The binder covered a surface of a bacterial 2Fe-2S cluster assembly ferredoxin where a row of acidic side chains ran beside a small, less polar patch of leucine, proline and tyrosine. All structures and binding effects described here came from computation, and none was measured.

Target sequence: MPKVTFKSPLAEVSADVPTGTTLLDAAEACGAQVGHSCGGVCGCSTCHIWVRKGLDSLSEQTDAEADRLDMGFDVRPYSRLSCQTELGAEDILVEITEESLTAFMDENPVLRRSLEAEGKWPLKK

Starting minibinder, 82 residues: NLEELEKQYSKEQRAFVKQVARLRNKSDERALKDLYRIRRDIDFYRREGDLESAEVYVKALRVLEQSPSPSSEVRRLIREIQ

The binder's second helix lay over target Leu55, Asp56 and Glu60. Its third helix ran along target Asp63, Asp67 and Asp70 to the loop carrying Pro77 and Tyr78. Each step made one or more replacements in the template, meaning the best binder up to that point, and was judged against it.

## Step 1: Arg37→Gln

With Arg37→Gln, predicted affinity decreased sharply, and the replacement was dropped. In the binder's third helix, Arg37 had rested against target Ala66 and formed salt bridges with Asp67 and Asp70. The variant could not be placed reliably on the target. Glutamine can donate hydrogen bonds, but it is shorter and neutral, which probably made it a poor partner for those carboxylates.

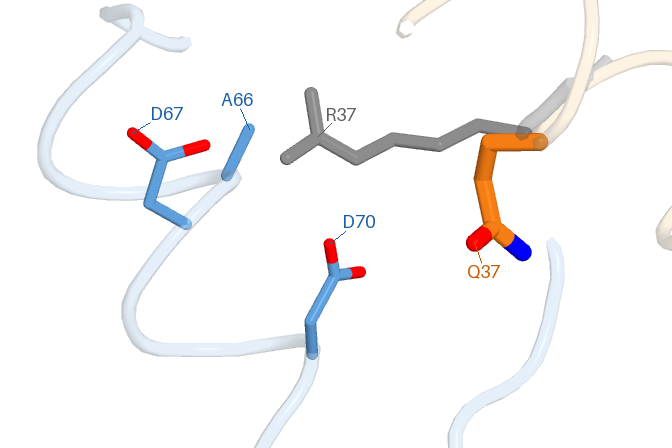
Arg37→Gln laid onto the earlier pose near target Ala66, Asp67 and Asp70, with the old side chain gray, the new one orange and target residues blue. Here and below, any dashes link polar atoms that lie close in one sampled model; only those that persist from model to model count as bonds in the text.

## Step 2: Arg40→Trp

The modelled interface deteriorated badly with Arg40→Trp. One helical turn beyond position 37, binder Arg40 had paired with target Asp70, whereas the tryptophan variant had no dependable binding position. Lost charge, the bulk of the indole ring or both could have been responsible. The template kept its arginine.

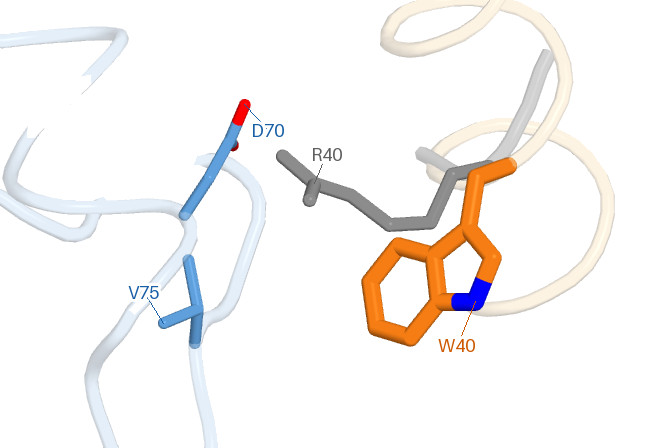
Arg40→Trp overlaid on the earlier pose, beside target Asp70 and Val75.

## Step 3: Phe16→Tyr + Tyr45→Ile

Phe16→Tyr + Tyr45→Ile brought a large decrease in predicted affinity and was not kept. Binder Phe16, in the second helix, and Tyr45, in the third, had converged on target Pro77, with Tyr45 also touching Tyr78. The variant sat differently, putting Tyr16 against target Pro109 and Ile45 against target Val110. This suggested that the packing around Pro77 helped locate the binder, although the effects of the paired replacements could not be separated.

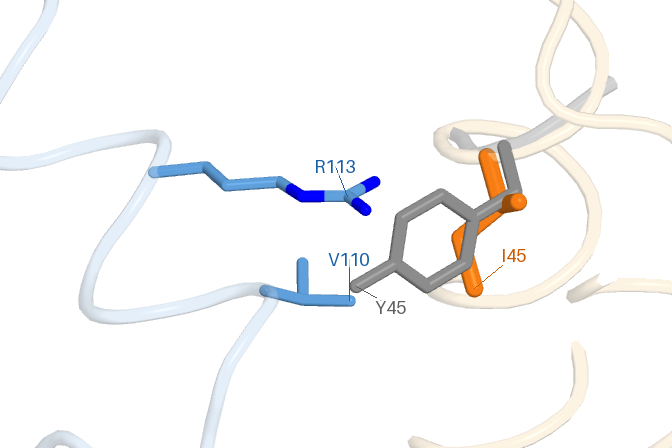
Tyr45→Ile near target Val110 and Arg113, with the old binder laid onto the new pose.

## Step 4: Arg30→Gln

Arg30→Gln made the modelled interface deteriorate severely, leaving the template unchanged. Early in the third helix, binder Arg30 had leaned on target Asp63 and made salt bridges to it and to Asp67. No convincing complex emerged with glutamine. As at position 37, a neutral amide seemed unable to stand in for a long, positive side chain between neighboring acids.

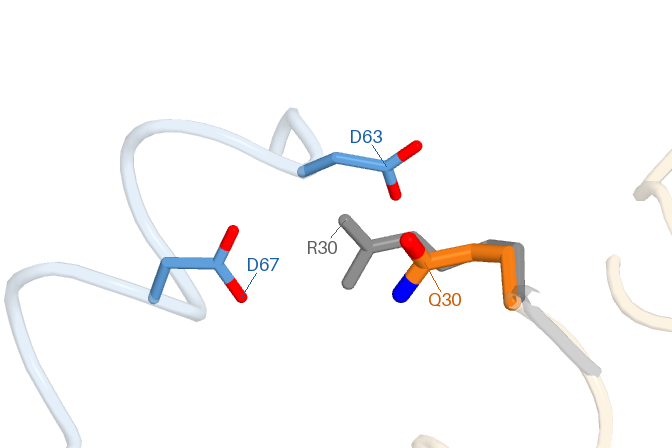
Arg30→Gln superimposed on the earlier pose, with target Asp63 and Asp67.

## Step 5: Glu12→Asn

Predicted affinity decreased steeply after Glu12→Asn, which was discarded. Binder Glu12, near the start of the second helix, had lain against target Leu55, and the variant's placement was uncertain. That contact alone hardly explained so large an effect. Asparagine is shorter and less favorable in helices than glutamate, so both reach and local structure may have suffered.

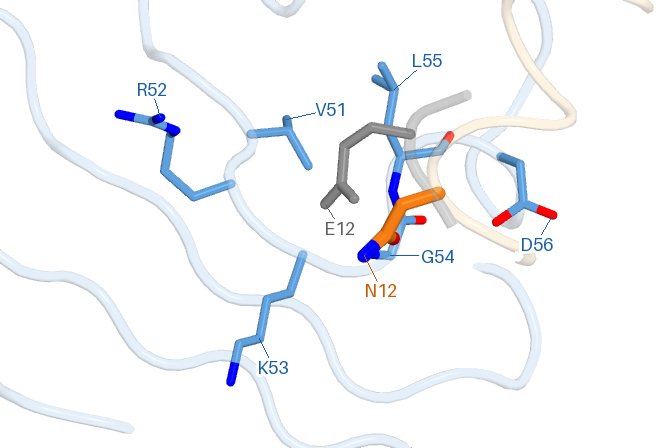
Glu12→Asn laid onto the earlier pose beside target Val51, Arg52, Lys53, Gly54, Leu55 and Asp56.

## Step 6: Tyr45→Glu

Tyr45→Glu caused a major deterioration of the modelled interface and was rejected. The ring of binder Tyr45 had covered target Pro77 and Tyr78, but with glutamate the binder had no well-defined position. Aromatic faces pack well against proline rings. A carboxylate offers no such face, and it also brought negative charge toward an already acidic target.

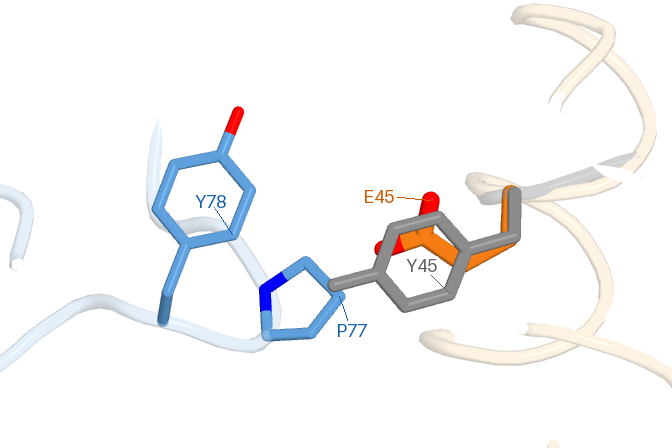
Tyr45→Glu overlaid on the earlier pose, next to target Pro77 and Tyr78.

## Step 7: Phe16→Tyr + Asp41→Asn

With Phe16→Tyr + Asp41→Asn, predicted affinity increased, and both replacements entered the template. Binder Tyr16 preserved the phenylalanine's contact with target Pro77 and also reached Leu55. In the third helix, binder Asn41 touched Pro77 just as the aspartate had.

Tyrosine may have covered the nonpolar patch more fully, while asparagine may have eased the cost of holding a charge against proline. Neither was tried alone, so the credit belonged to the pair. The result did show that Tyr16 could be accommodated, which cast more suspicion on Ile45 in step 3.

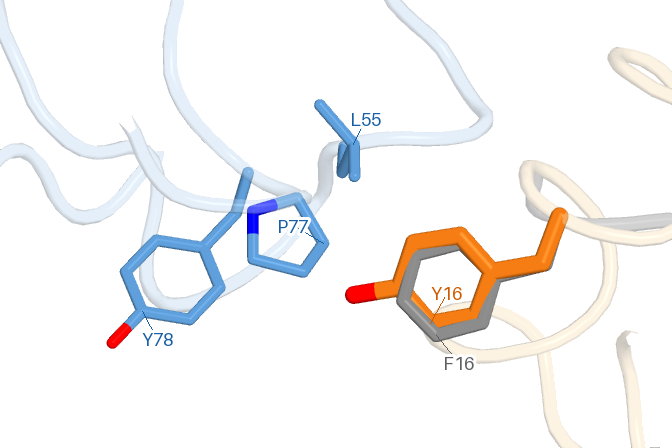
Phe16→Tyr with target Leu55, Pro77 and Tyr78.

## Step 8: Tyr45→Gln

The modelled interface deteriorated greatly on making Tyr45→Gln, so tyrosine stayed. Where binder Tyr45 had met target Pro77 and Tyr78, glutamine gave no trustworthy arrangement. Because glutamine is neutral, negative charge was unlikely to be the whole explanation for step 6. Loss of the ring was the common factor.

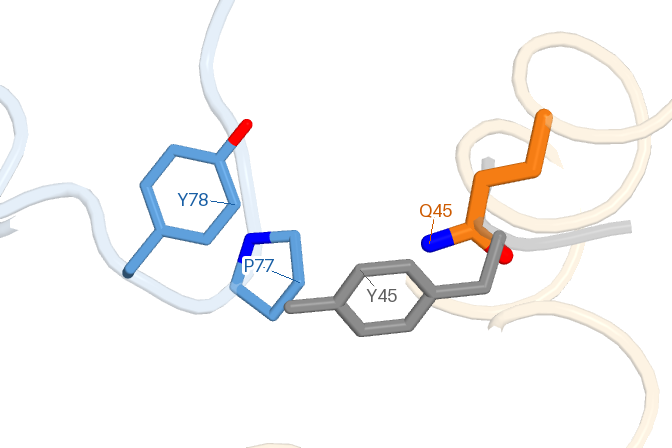
Tyr45→Gln beside target Pro77 and Tyr78.

## Step 9: Arg37→Asn

Arg37→Asn decreased predicted affinity by a wide margin and was set aside. Binder Arg37 had still been lying across target Ala66 to pair with Asp67 and Asp70, and the variant could not be positioned with any certainty. Asparagine is even shorter than the glutamine tried earlier, and the result again pointed to a need for length and positive charge.

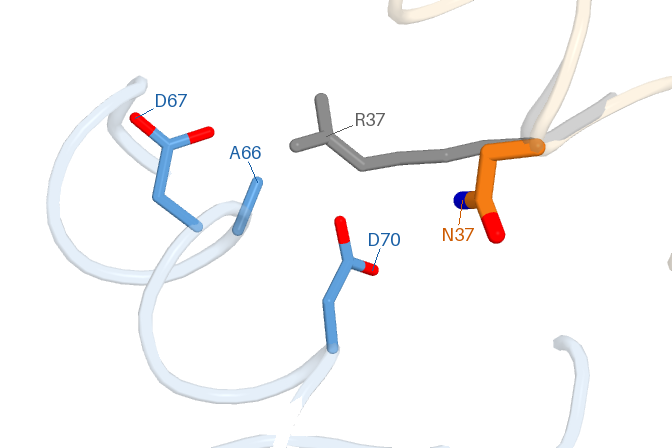
Arg37→Asn superimposed on the earlier pose near target Ala66, Asp67 and Asp70.

## Step 10: Arg22→Glu

After Arg22→Glu the modelled interface deteriorated, and the template stood. Arg22, in the binder's second helix, had rested on target Glu60 and formed a salt bridge with it. Glutamate put a like charge there instead.

Elsewhere, binder Ala15 lost touch with target Leu55 and Asp56, and binder Tyr16 left Pro77, while binder Lys11 and Phe44 picked up target Asp56 and Tyr78, respectively. Repulsion may have nudged the second helix out of its seat.

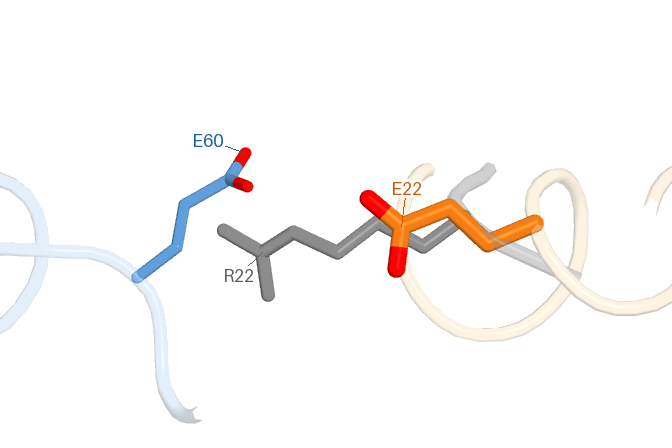
Arg22→Glu next to target Glu60.

## Step 11: Tyr45→Phe

Tyr45→Phe improved the modelled interface and was carried forward. Binder Phe45 stayed on target Pro77 but no longer touched Tyr78, which was now contacted by binder Phe44. Unlike isoleucine, glutamate or glutamine, phenylalanine preserved the aromatic ring and removed only the hydroxyl. The ring therefore appeared to be the useful part, and trimming it may have let the adjacent phenylalanines settle better against the target loop.

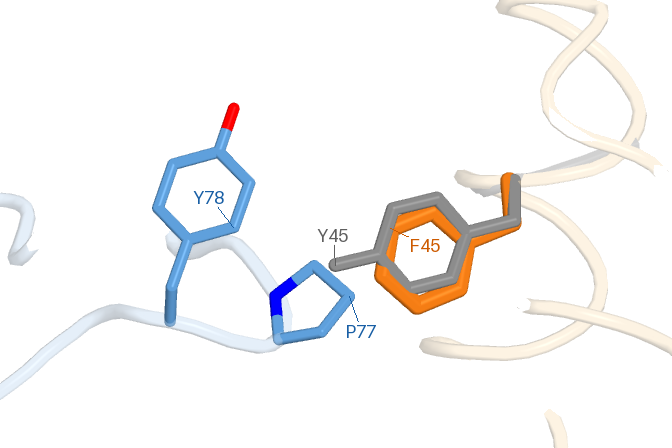
Tyr45→Phe with target Pro77 and Tyr78.

## Step 12: Arg37→Tyr + Phe45→Ile

A large decrease in predicted affinity followed Arg37→Tyr + Phe45→Ile, and neither was retained. The binder gave up both the arginine that engaged target Ala66, Asp67 and Asp70 and the ring that covered target Pro77, and no credible binding mode remained. Earlier steps had shown each position to be sensitive, so either replacement might have been enough.

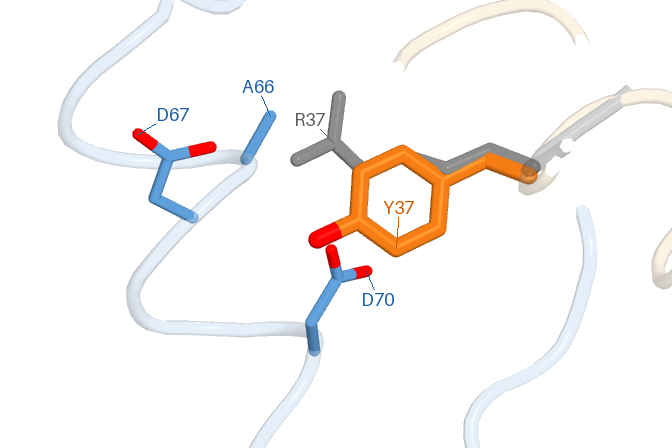
Arg37→Tyr laid onto the earlier pose, with target Ala66, Asp67 and Asp70.

## Step 13: Glu6→Ala

Glu6→Ala left predicted affinity essentially unchanged, and the template kept glutamate. Glu6, in the binder's first helix, had been close to the like charge of target Asp56. Alanine made no persistent contact, although binder Lys11 came to touch target Glu90. Removing a repulsion can help, but this one was apparently too weak or peripheral to matter much.

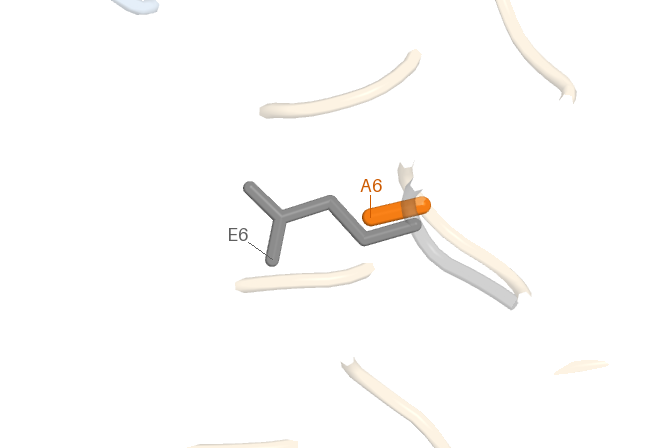
Glu6→Ala, with no target residue near enough to be drawn.

## Step 14: Lys26→Glu

With Lys26→Glu, the modelled interface deteriorated drastically, so lysine remained. From the loop between the second and third helices, binder Lys26 had formed a salt bridge with target Asp63. The charge reversal left the binder without a reliable placement. Binder Asp34 already lay close to Asp63, and another carboxylate probably turned local attraction into repulsion.

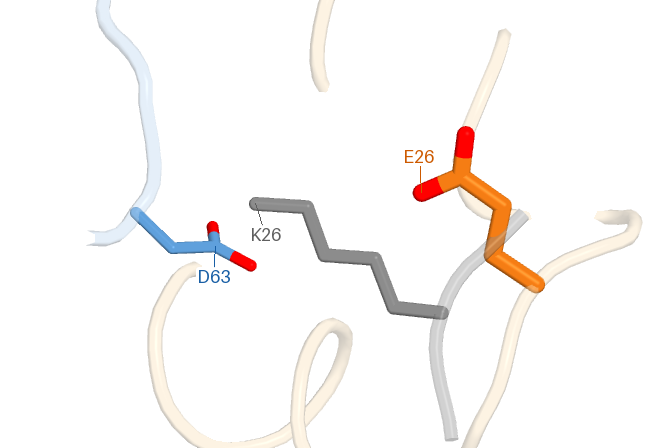
Lys26→Glu overlaid on the earlier pose beside target Asp63.

## Step 15: Tyr9→Met

Predicted affinity increased with Tyr9→Met, which joined the template. Position 9 lay in the loop between the binder's first and second helices, and neither side chain made lasting contact with the target. Elsewhere, binder Arg40 gained packing against target Val75. The contacts offered no direct explanation, though a subtle adjustment of the binder's own helices was one possibility.

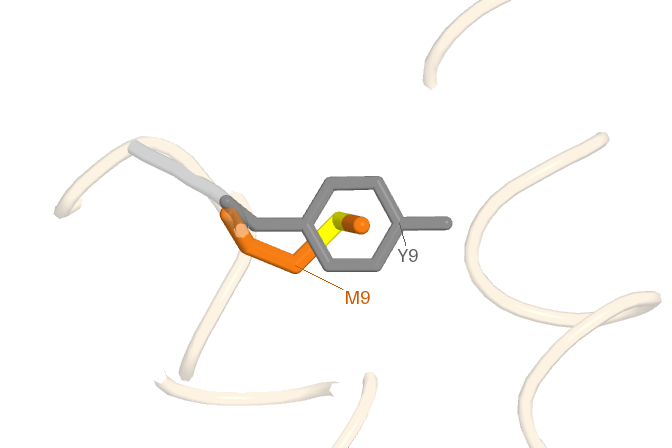
Tyr9→Met, with no target residue close enough to appear.

## Step 16: Asn41→Leu + Phe44→Trp

Asn41→Leu + Phe44→Trp led to a severe deterioration of the modelled interface and was not adopted. Binder Leu41 touched target Arg76 in addition to Pro77, and binder Trp44 met Arg76, Pro77 and Tyr78 just as phenylalanine had. Binder Arg40, however, lost target Val75.

These modest differences did not account for the size of the effect. The larger ring may have crowded the loop, or position 41 may have needed a polar side chain, but the paired change could not distinguish these ideas.

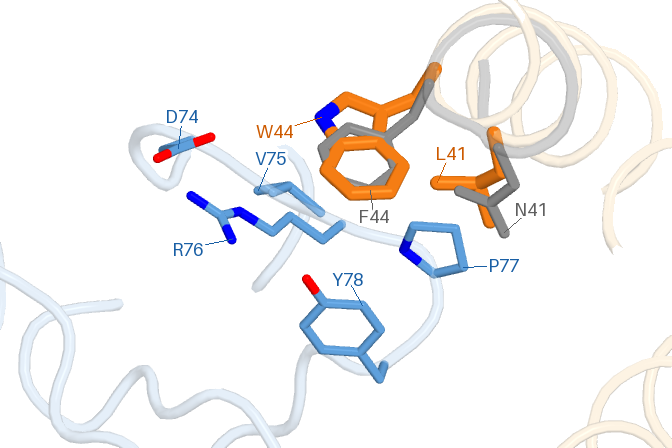
Asn41→Leu + Phe44→Trp against target Asp74, Val75, Arg76, Pro77 and Tyr78.

## Step 17: Glu12→Ser + Tyr16→His

Predicted affinity decreased strongly with Glu12→Ser + Tyr16→His, and the pair was dropped. In this template, binder Glu12 had rested against target Lys53 and hydrogen-bonded to the backbone of Gly54, whereas serine held no stable contact. Binder Tyr16 had spanned target Leu55 and Pro77, but histidine only grazed Pro77. Both smaller side chains seemed to fall short of their partners, although their shares of the loss were unknown.

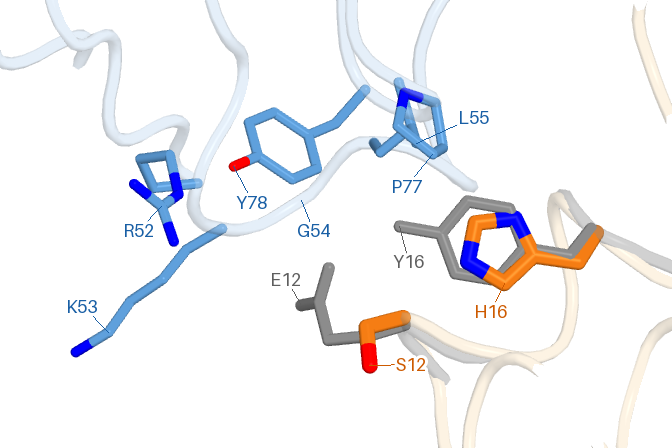
Glu12→Ser + Tyr16→His with target Arg52, Lys53, Gly54, Leu55, Pro77 and Tyr78.

## Step 18: Ala15→Arg

Ala15→Arg made the modelled interface deteriorate sharply, and alanine stayed. In the binder's second helix, Ala15 had sat against target Leu55 and Asp56. Arginine still touched Leu55 and formed a salt bridge with Asp56, while binder Glu6 was no longer near that acid.

Those changes looked favorable, but binder Glu12 lost its hold on target Lys53 and the Gly54 backbone. The long side chain probably wedged apart a close-fitting region, at a cost the new salt bridge could not repay.

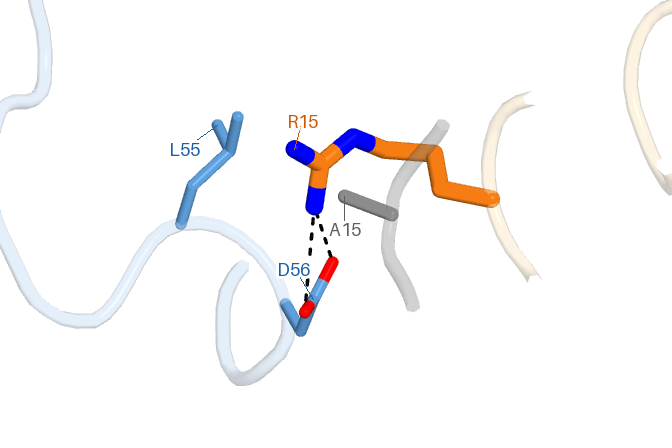
Ala15→Arg beside target Leu55 and Asp56.

## The resulting design

The best design carried Tyr9→Met + Phe16→Tyr + Asp41→Asn + Tyr45→Phe. Its predicted affinity was far higher than that of the starting binder, and its interface was modelled with confidence.

Final sequence: NLEELEKQMSKEQRAYVKQVARLRNKSDERALKDLYRIRRNIDFFRREGDLESAEVYVKALRVLEQSPSPSSEVRRLIREIQ

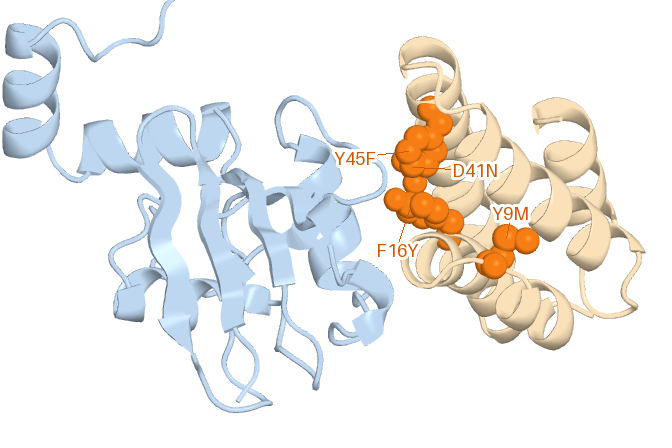
The whole final complex, with the target pale blue, the binder pale orange and the side chains that differ from the start as orange spheres.

## What the predictions favored

Along the target's acidic row, the predictions favored long, positively charged binder side chains: Arg22 facing Glu60, Lys26 and Arg30 facing Asp63, Arg30 and Arg37 facing Asp67, and Arg37 and Arg40 facing Asp70. Binder Lys11, Lys18 and Lys33 also formed salt bridges, with target Glu90, Asp56 and Asp67 respectively, but were never varied.

Around target Pro77, they favored aromatic rings at binder positions 16, 44 and 45, with phenylalanine preferred at 45 and Tyr16 accompanied by neutral Asn41. Near target Lys53 to Asp56, the preferred binder residues were a small Ala15 and a Glu12 long enough to reach the backbone. Binder Met9 helped without any steady target contact.

The changes to avoid, by these predictions, were neutralizing or reversing the positive charges facing the acidic row, removing the ring at binder position 45, shortening Glu12 and introducing Leu41 and Trp44 together. Even on this acidic surface, an added arginine was disfavored at binder position 15, where a small side chain appeared to fit better.